Biochemist: The target is a bacterial protein containing a desulfoferrodoxin ferrous iron-binding domain: MSDRREFLKISLAAAAGMAAAHVLPASAESAALPDGIVYSAEKPGKWSEKVKSHAPVATVNGNKVSVKTEHGMSEEHYIVRHTLVSKTGEVLGEKTFHPSDKEAVSVFEIPAGHTALFATSFCNKHDFWVTAFTI

The starting design is a 92-residue minibinder: GDKDEDIEDLEEGIEIFEELLEMAKEMGDSPAVIIVRVFLRTFKEVLKEAKKKKDDDKFNRRRLNIFQKMLRRYKKRFQEWFREQMRRRRGG

A model of the two together, with the target as the first chain:
């Protein structure tokens, strides 16, 4: 049994449905990630008031995805980095920001063969955030 | 700290994160594997950039310091997380 198949069973157990009984919605997949290590809109933990400004928003358009974190950018407090990540943890794309950048926006090409991915966003003060999304 | 200390901390931390990755794989914890791989890739890229550049670039020094602090914080968090997972495997 492959690691991907085992991962899907673990990720899928919490929200089994009818026709896709072993496929979780994107929100449940982010919630299966290590608690207290990463944060998400579904599990904001101690950052419940910072979801809008820290959970990245992924917008799929064709074979590309735009990842945006609606956060200010300054030398003291900014979004440091975005990544696009496969369901097996492979980094498919990455962008490291400068504090002088006007916005935390990245555009990544989506390689063929994926039905769901993670977008990540690291803030230098408010930890590491993940948003799961479908293609 | 200074650049050389930050580089040494990154090198040490990368070794620890490689160990954490193997532990996550042995546990069969696919969600942990995913996140450890992302952190490991991040620190390896930052280390590569730090070794390639001269000391004079203020932005690169600040960026290195940010990631070194991230590494220290997340090393501690992952080690604590793994200790709890191992305790649960023992039934305690």

Where do they meet?

Structural biologist: The binder's second and third helices lie across a largely hydrophobic patch, formed by the target's strand residues V80, V85, F118, F122 and F128 and its loop residues L33, P34 and I37. Charged target residues, including E75, R81, E94 and D127, lie around it. All the structures here are computer models, and the binding effects are predicted from them rather than measured.

Biochemist: The first trial is Y74→M, in the third helix. The tyrosine rests on the target's I37 and F128 and hydrogen-bonds to D127 and the F128 backbone.

Structural biologist: Predicted affinity rises, and this becomes the current lead. The methionine touches the target's F122, and the binder shifts, bringing its I35 and F39 into new hydrophobic contacts. A flexible side chain may let the helices settle well enough to outweigh the lost hydrogen bonds.

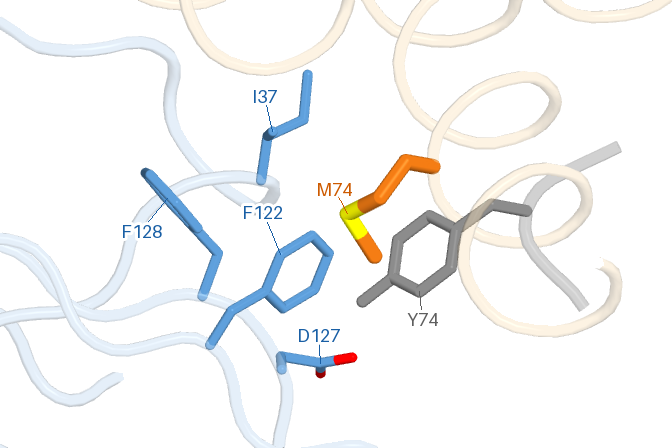
Y74→M beside target I37, F122, D127 and F128, with the old side chain gray, the new one orange and target residues blue. Here and below, any dashes link polar atoms that lie close in one sampled model; the description keeps to bonds found in a majority of the models.

Biochemist: What about M74→L/F82→I? That methionine contacts the target's F122, while F82 has no lasting partner.

Structural biologist: Predicted affinity falls sharply. The binder moves, L74 only grazes target I37, and I82 meets target I10 and S11. Branched leucine may fit less readily than methionine, but either substitution could be responsible.

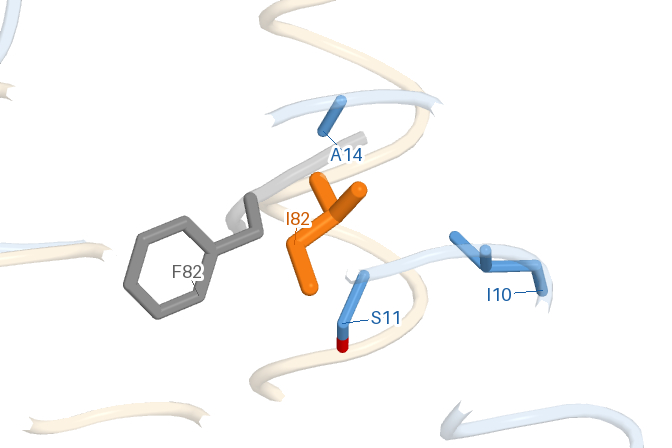
F82→I with target I10, S11 and A14, the old binder overlaid on the new pose.

Biochemist: In the third helix, R77 forms a salt bridge with the target's D127 but sits near its positive K46. What does R77→L do?

Structural biologist: It lowers predicted affinity. Leucine lies against target I37 in a shifted pose, which apparently does not make up for removing a polar group beside D127.

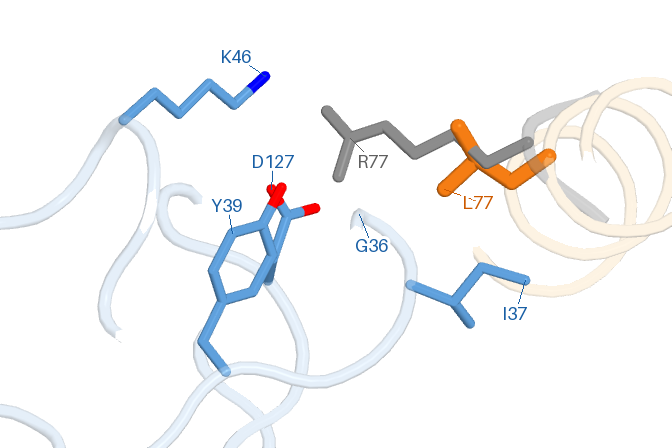
R77→L with target G36, I37, Y39, K46 and D127.

Biochemist: Next is P31→G, in the second helix, where proline leans on the target's A32 and L33.

Structural biologist: Predicted affinity is essentially unchanged, so the current lead stays. Glycine just brushes the same stretch, suggesting that the proline ring contributes little.

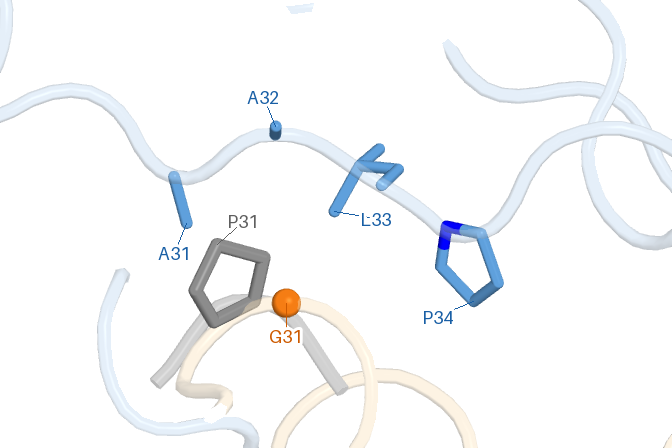
P31→G with target A31, A32, L33 and P34.

Biochemist: And T42→L/Q79→R? T42 touches and hydrogen-bonds to the target's R81, and Q79 skims its D3.

Structural biologist: Predicted affinity is lower. The pose shifts, with L42 against target R81 and F122 and R79 finding no regular partner. Losing the threonine's hydrogen bond may matter, though the two effects cannot be separated.

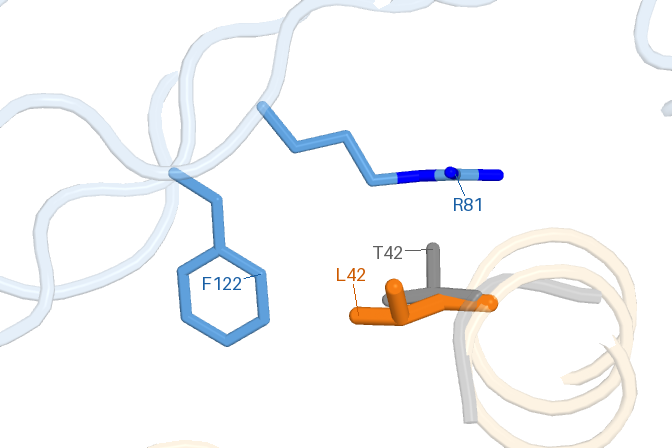
T42→L with target R81 and F122.

Biochemist: A32→R/F39→L alters the second helix. The binder's A32 hardly reaches target P34, whereas F39 nestles against target I37, F122 and F128.

Structural biologist: There is a large fall in predicted affinity. R32 gains a salt bridge to target D35 and a backbone hydrogen bond to L33, but approaches the positive K43. Of the phenylalanine's partners, L39 keeps only F128. Thinner hydrophobic packing and charge repulsion could both contribute as the binder moves.

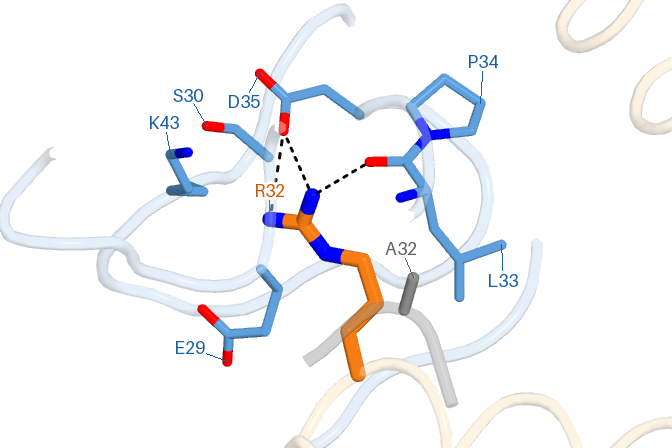
A32→R with target L33, P34, D35 and K43, the old binder overlaid on the new pose.

Biochemist: How does M27→Y/F78→L fare? M27, in the first helix, has no stable target contact, and F78 covers the target's P34 and I37.

Structural biologist: Predicted affinity is much lower. Y27 glances off target A15, L78 retains I37, and the binder's P31 and I34 lose contacts as the pose shifts. The local changes do not clearly explain so large a loss.

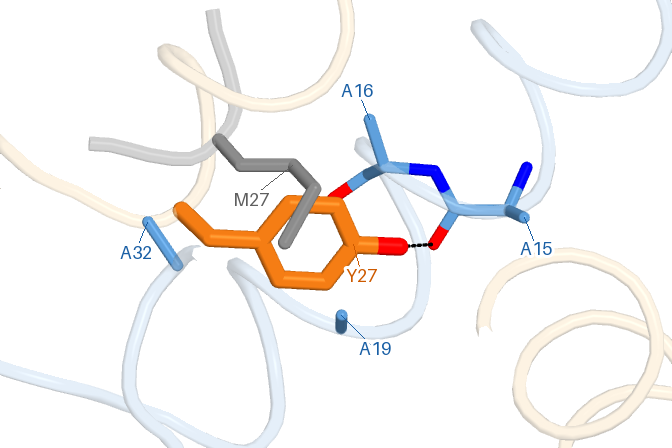
M27→Y with target A15, A16, A19 and A32, the old binder overlaid on the new pose.

Biochemist: Then comes I34→T/V38→H. The binder's I34 fits against target K87, T88, G89 and F118, and its V38 against V85 and F128.

Structural biologist: Predicted affinity falls steeply. In the shifted pose, T34 scarcely reaches target G89 and H38 keeps only F128. This surface probably suits nonpolar side chains better, though neither substitution is tested alone.

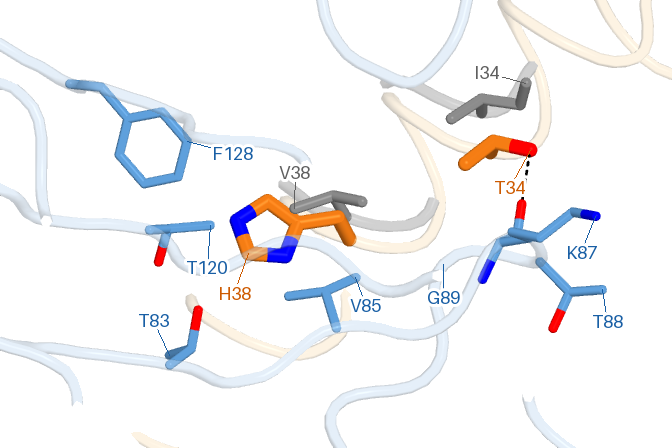
I34→T/V38→H with target V85, K87, T88, G89 and F128, the old binder overlaid on the new pose.

Biochemist: What of R77→Y/F78→Y? The arginine pairs with target D127, and the phenylalanine sits on target P34 and I37.

Structural biologist: Predicted affinity ends up far lower. The binder shifts so that Y77 takes over P34 and I37, leaving its Y78 in faint contact with P34. The salt bridge is gone, and neighboring tyrosines may be awkward to accommodate on this loop.

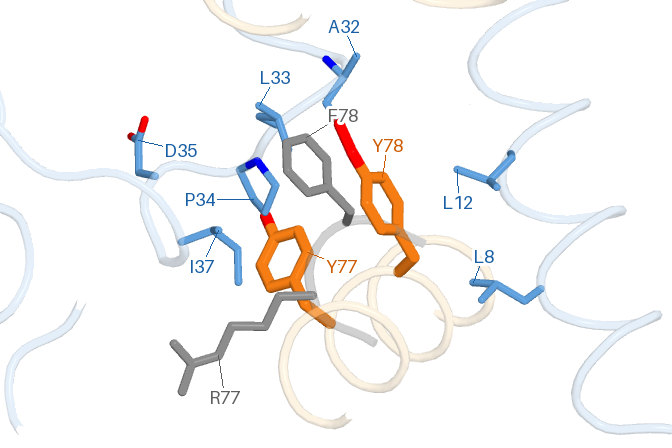
R77→Y/F78→Y with target L33, P34, D35 and I37, the old binder overlaid on the new pose.

Biochemist: M70→F/R77→N replaces that same arginine, along with a methionine touching the target's V80, F122 and N124.

Structural biologist: Predicted affinity holds about level, and the current lead is kept. F70 meets target F122 and F128, while N77 lightly touches G36 and I37. The salt bridge is therefore dispensable in this combination, perhaps because asparagine is still polar or because the aromatic packing compensates.

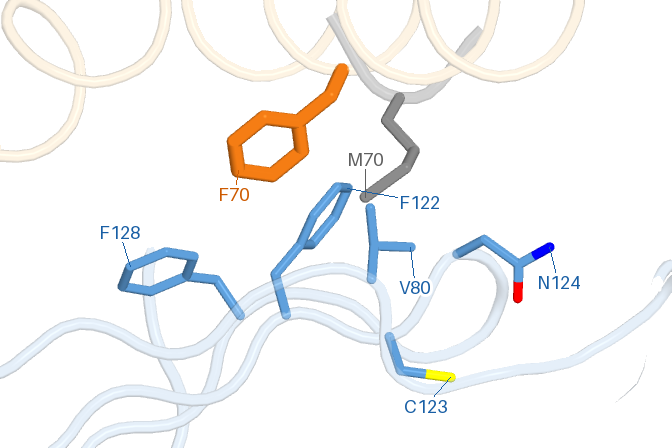
M70→F with target V80, F122, N124 and F128.

Biochemist: Consider R37→D/K58→A. The binder's R37 hydrogen-bonds to the target's T88 backbone and lies along G89, while K58 has no consistent contact.

Structural biologist: Predicted affinity falls a long way. Neither new residue engages the target, and the pose shifts. Aspartate is short, cannot donate that hydrogen bond and may be repelled by target E90. That makes it the likelier cause, although K58→A could contribute.

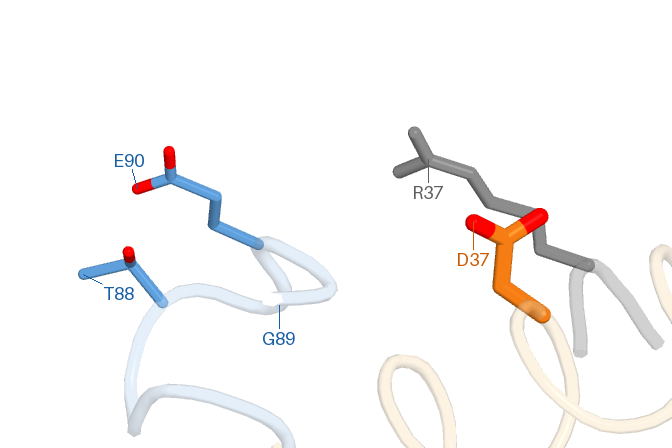
R37→D with target T88, G89 and E90.

Biochemist: R90→L is near the binder's C terminus, where the arginine has no settled partner on the target.

Structural biologist: Predicted affinity barely moves, so it is not carried forward. Leucine finds no partner either, which probably explains the indifference despite some repositioning of the binder.

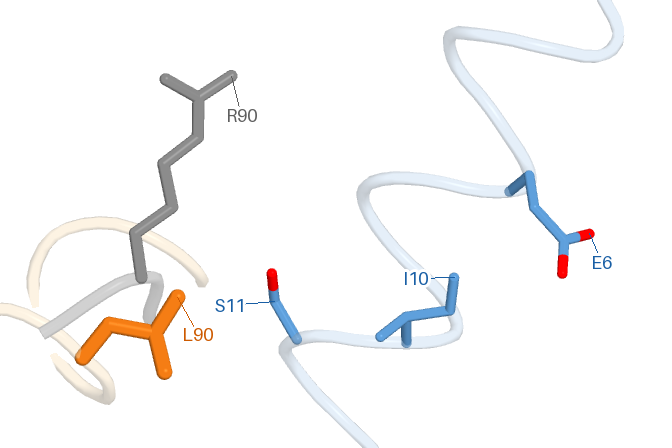
R90→L with target E6, I10 and S11.

Biochemist: And I16→A/F67→D? I16, in the first helix, makes no regular target contact, and F67 rests on the target's V80.

Structural biologist: Predicted affinity is far lower, and the binder adopts a different pose. A16 stays clear of the target, and D67 makes only a backbone-to-backbone hydrogen bond with target N124. A charge probably suits the hydrophobic patch poorly, though shrinking I16 might also loosen the binder's fold.

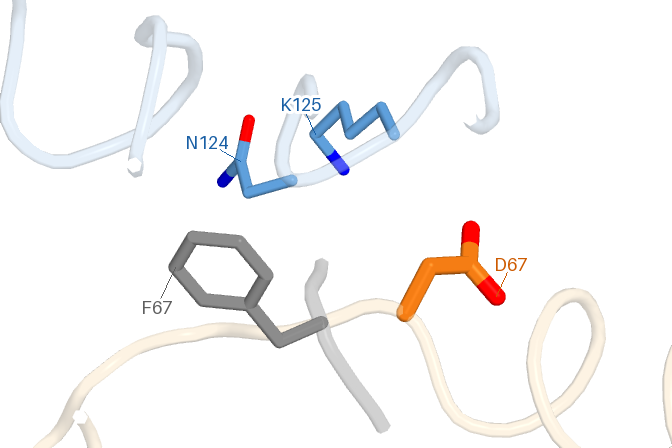
F67→D with target N124 and K125, the old binder overlaid on the new pose.

Biochemist: P31→G/R63→Q revisits the proline beside target A32 and L33, and also changes an arginine lying against target H98 and P99.

Structural biologist: Predicted affinity is higher, making this the current lead, with Y74→M retained. G31 again just skims the target. Q63 hydrogen-bonds to target Y78, and the binder's F59 and R62 gain contacts with target T96, P99 and the E75 backbone. Since P31→G alone makes little difference, the gain probably comes from glutamine, whose shorter, neutral side chain may let its neighbors settle in.

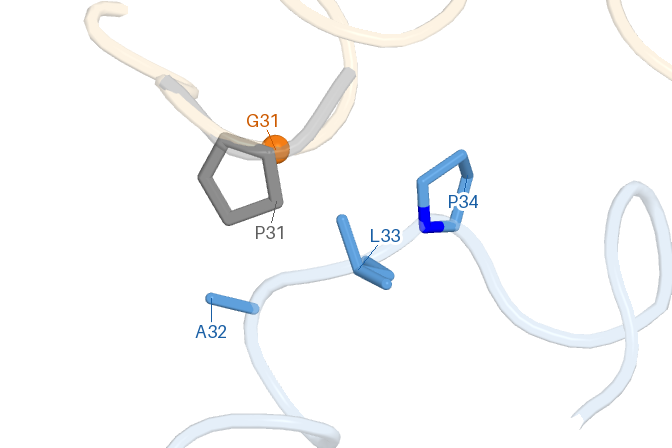
P31→G with target A32, L33 and P34.

Biochemist: What about R37→K/R41→Q? R37 holds the target's T88 backbone and G89, and R41 touches its V91.

Structural biologist: Predicted affinity is about the same, and the current lead stands. Both replacements preserve those contacts, and K37 adds a salt bridge to target E90. Lysine seems to supply the reach and hydrogen-bond donor that aspartate lacks.

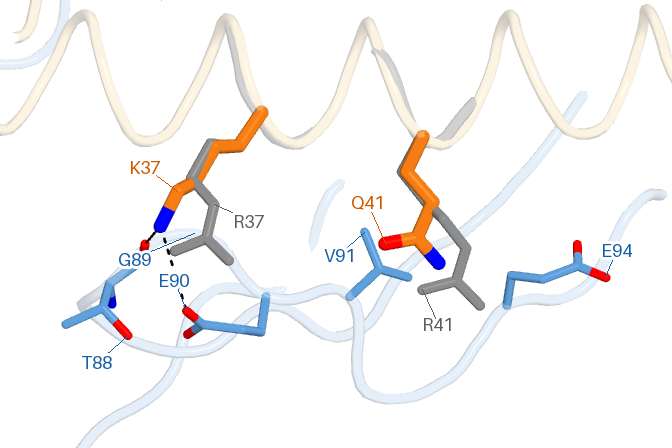
R37→K/R41→Q with target T88, G89, E90, V91 and E94.

Biochemist: Now R77→M, at the arginine between the target's D127 and K46.

Structural biologist: Predicted affinity falls. Methionine touches target I37 and D127 but cannot form a salt bridge, and the binder's Q63 loses its hydrogen bond. As with leucine, nonpolar contact seems a poor exchange here.

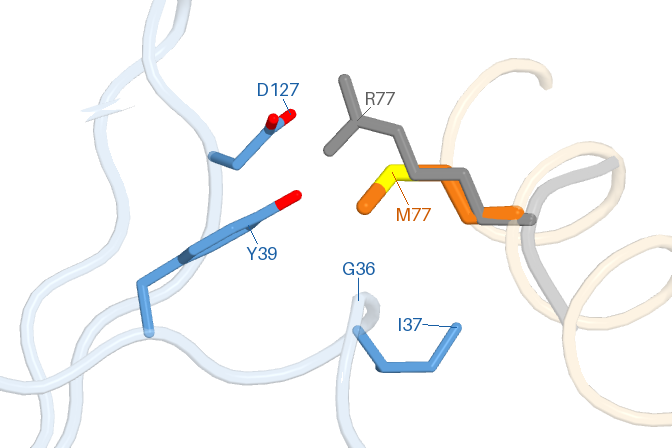
R77→M with target G36, I37, Y39 and D127, the old binder overlaid on the new pose.

Biochemist: Does F78→M matter, given that the ring covers target P34 and I37?

Structural biologist: It leaves predicted affinity much as it is, and is not adopted. Methionine keeps only I37, so the contact with P34 appears expendable, as does the ring itself.

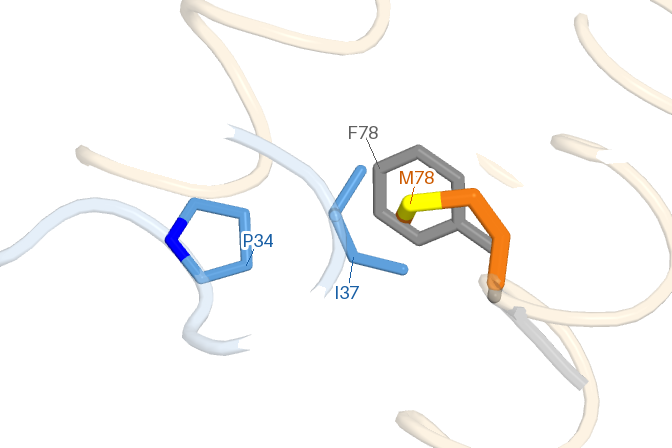
F78→M with target P34 and I37.

Biochemist: How about N65→R/M70→R? N65 has no fixed partner, and M70 now lies on the target's F122 and F128.

Structural biologist: Predicted affinity comes out lower. R65 remains unengaged. R70 gains a salt bridge to target D127 and backbone hydrogen bonds to N124 and K125, but leaves F128, and the binder's F59 and R62 lose contacts. The new polar bonds may not repay that lost packing, though R65 is not ruled out.

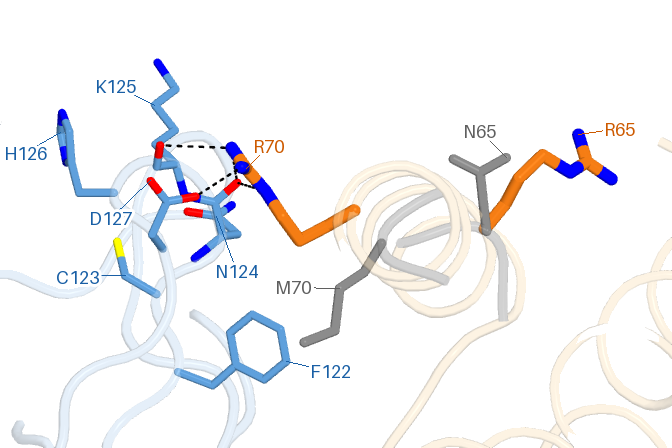
N65→R/M70→R with target F122, N124, K125 and D127, the old binder overlaid on the new pose.

Biochemist: And A32→L/W81→V? The binder's A32 grazes target P34, and its W81 spans P34 and I37.

Structural biologist: Predicted affinity falls. L32 presses on target P34, while V81 keeps only I37. Valine may cover too little of the loop, or added bulk at 32 may disturb the fit.

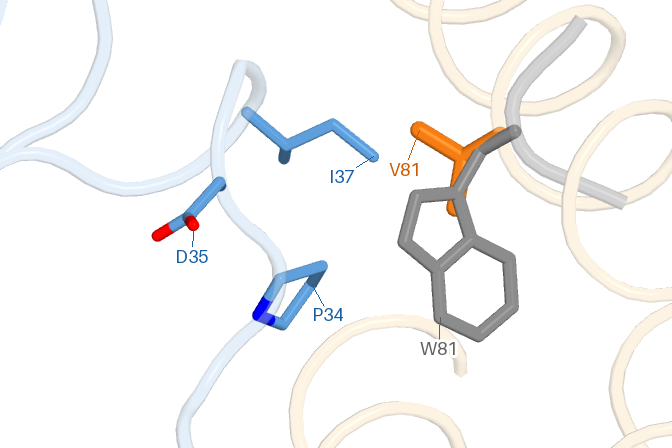
W81→V with target P34, D35 and I37, the old binder overlaid on the new pose.

Biochemist: Which design is best overall?

Structural biologist: The one carrying P31→G/R63→Q/Y74→M. Its predicted affinity is much higher than the starting design's, and its interface is modelled with confidence. Its sequence is: GDKDEDIEDLEEGIEIFEELLEMAKEMGDSGAVIIVRVFLRTFKEVLKEAKKKKDDDKFNRRQLNIFQKMLRRMKKRFQEWFREQMRRRRGG

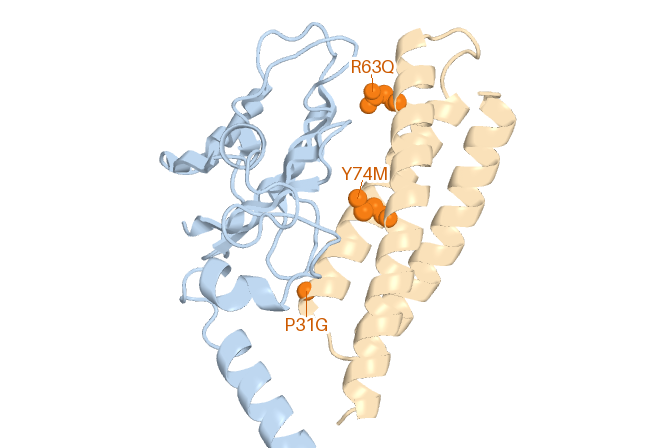
The final complex, with the target pale blue, the binder pale orange and the side chains that differ from the start as orange spheres.

Biochemist: So what does this target want from a binder?

Structural biologist: The predictions favor a hydrophobic center. The binder's I34, I35, V38 and F39 run across target L33, V85, F118 and F128. Its I66, F67 and M70 cover the region of V80 and F122, and its F78 and W81 rest on P34 and I37. Methionine is tolerated at 78 and preferred to tyrosine at 74, although M74 has no steady contact in the final model.

At the rim, they favor arginine or lysine at 37 for the target's T88 backbone, glutamine at 63 for its Y78, and a polar residue at 77 near its D127. The binder's R62 and R73 also pair with target E75 and D127.

They argue against hydrophobic replacements at 77. More tentatively, because these substitutions come in pairs, they disfavor aspartate at 37, polar or charged residues at 34, 38, 67 and 70, and smaller side chains at 39 and 81. An added salt bridge does not reliably raise predicted affinity, especially when hydrophobic packing is lost along the way.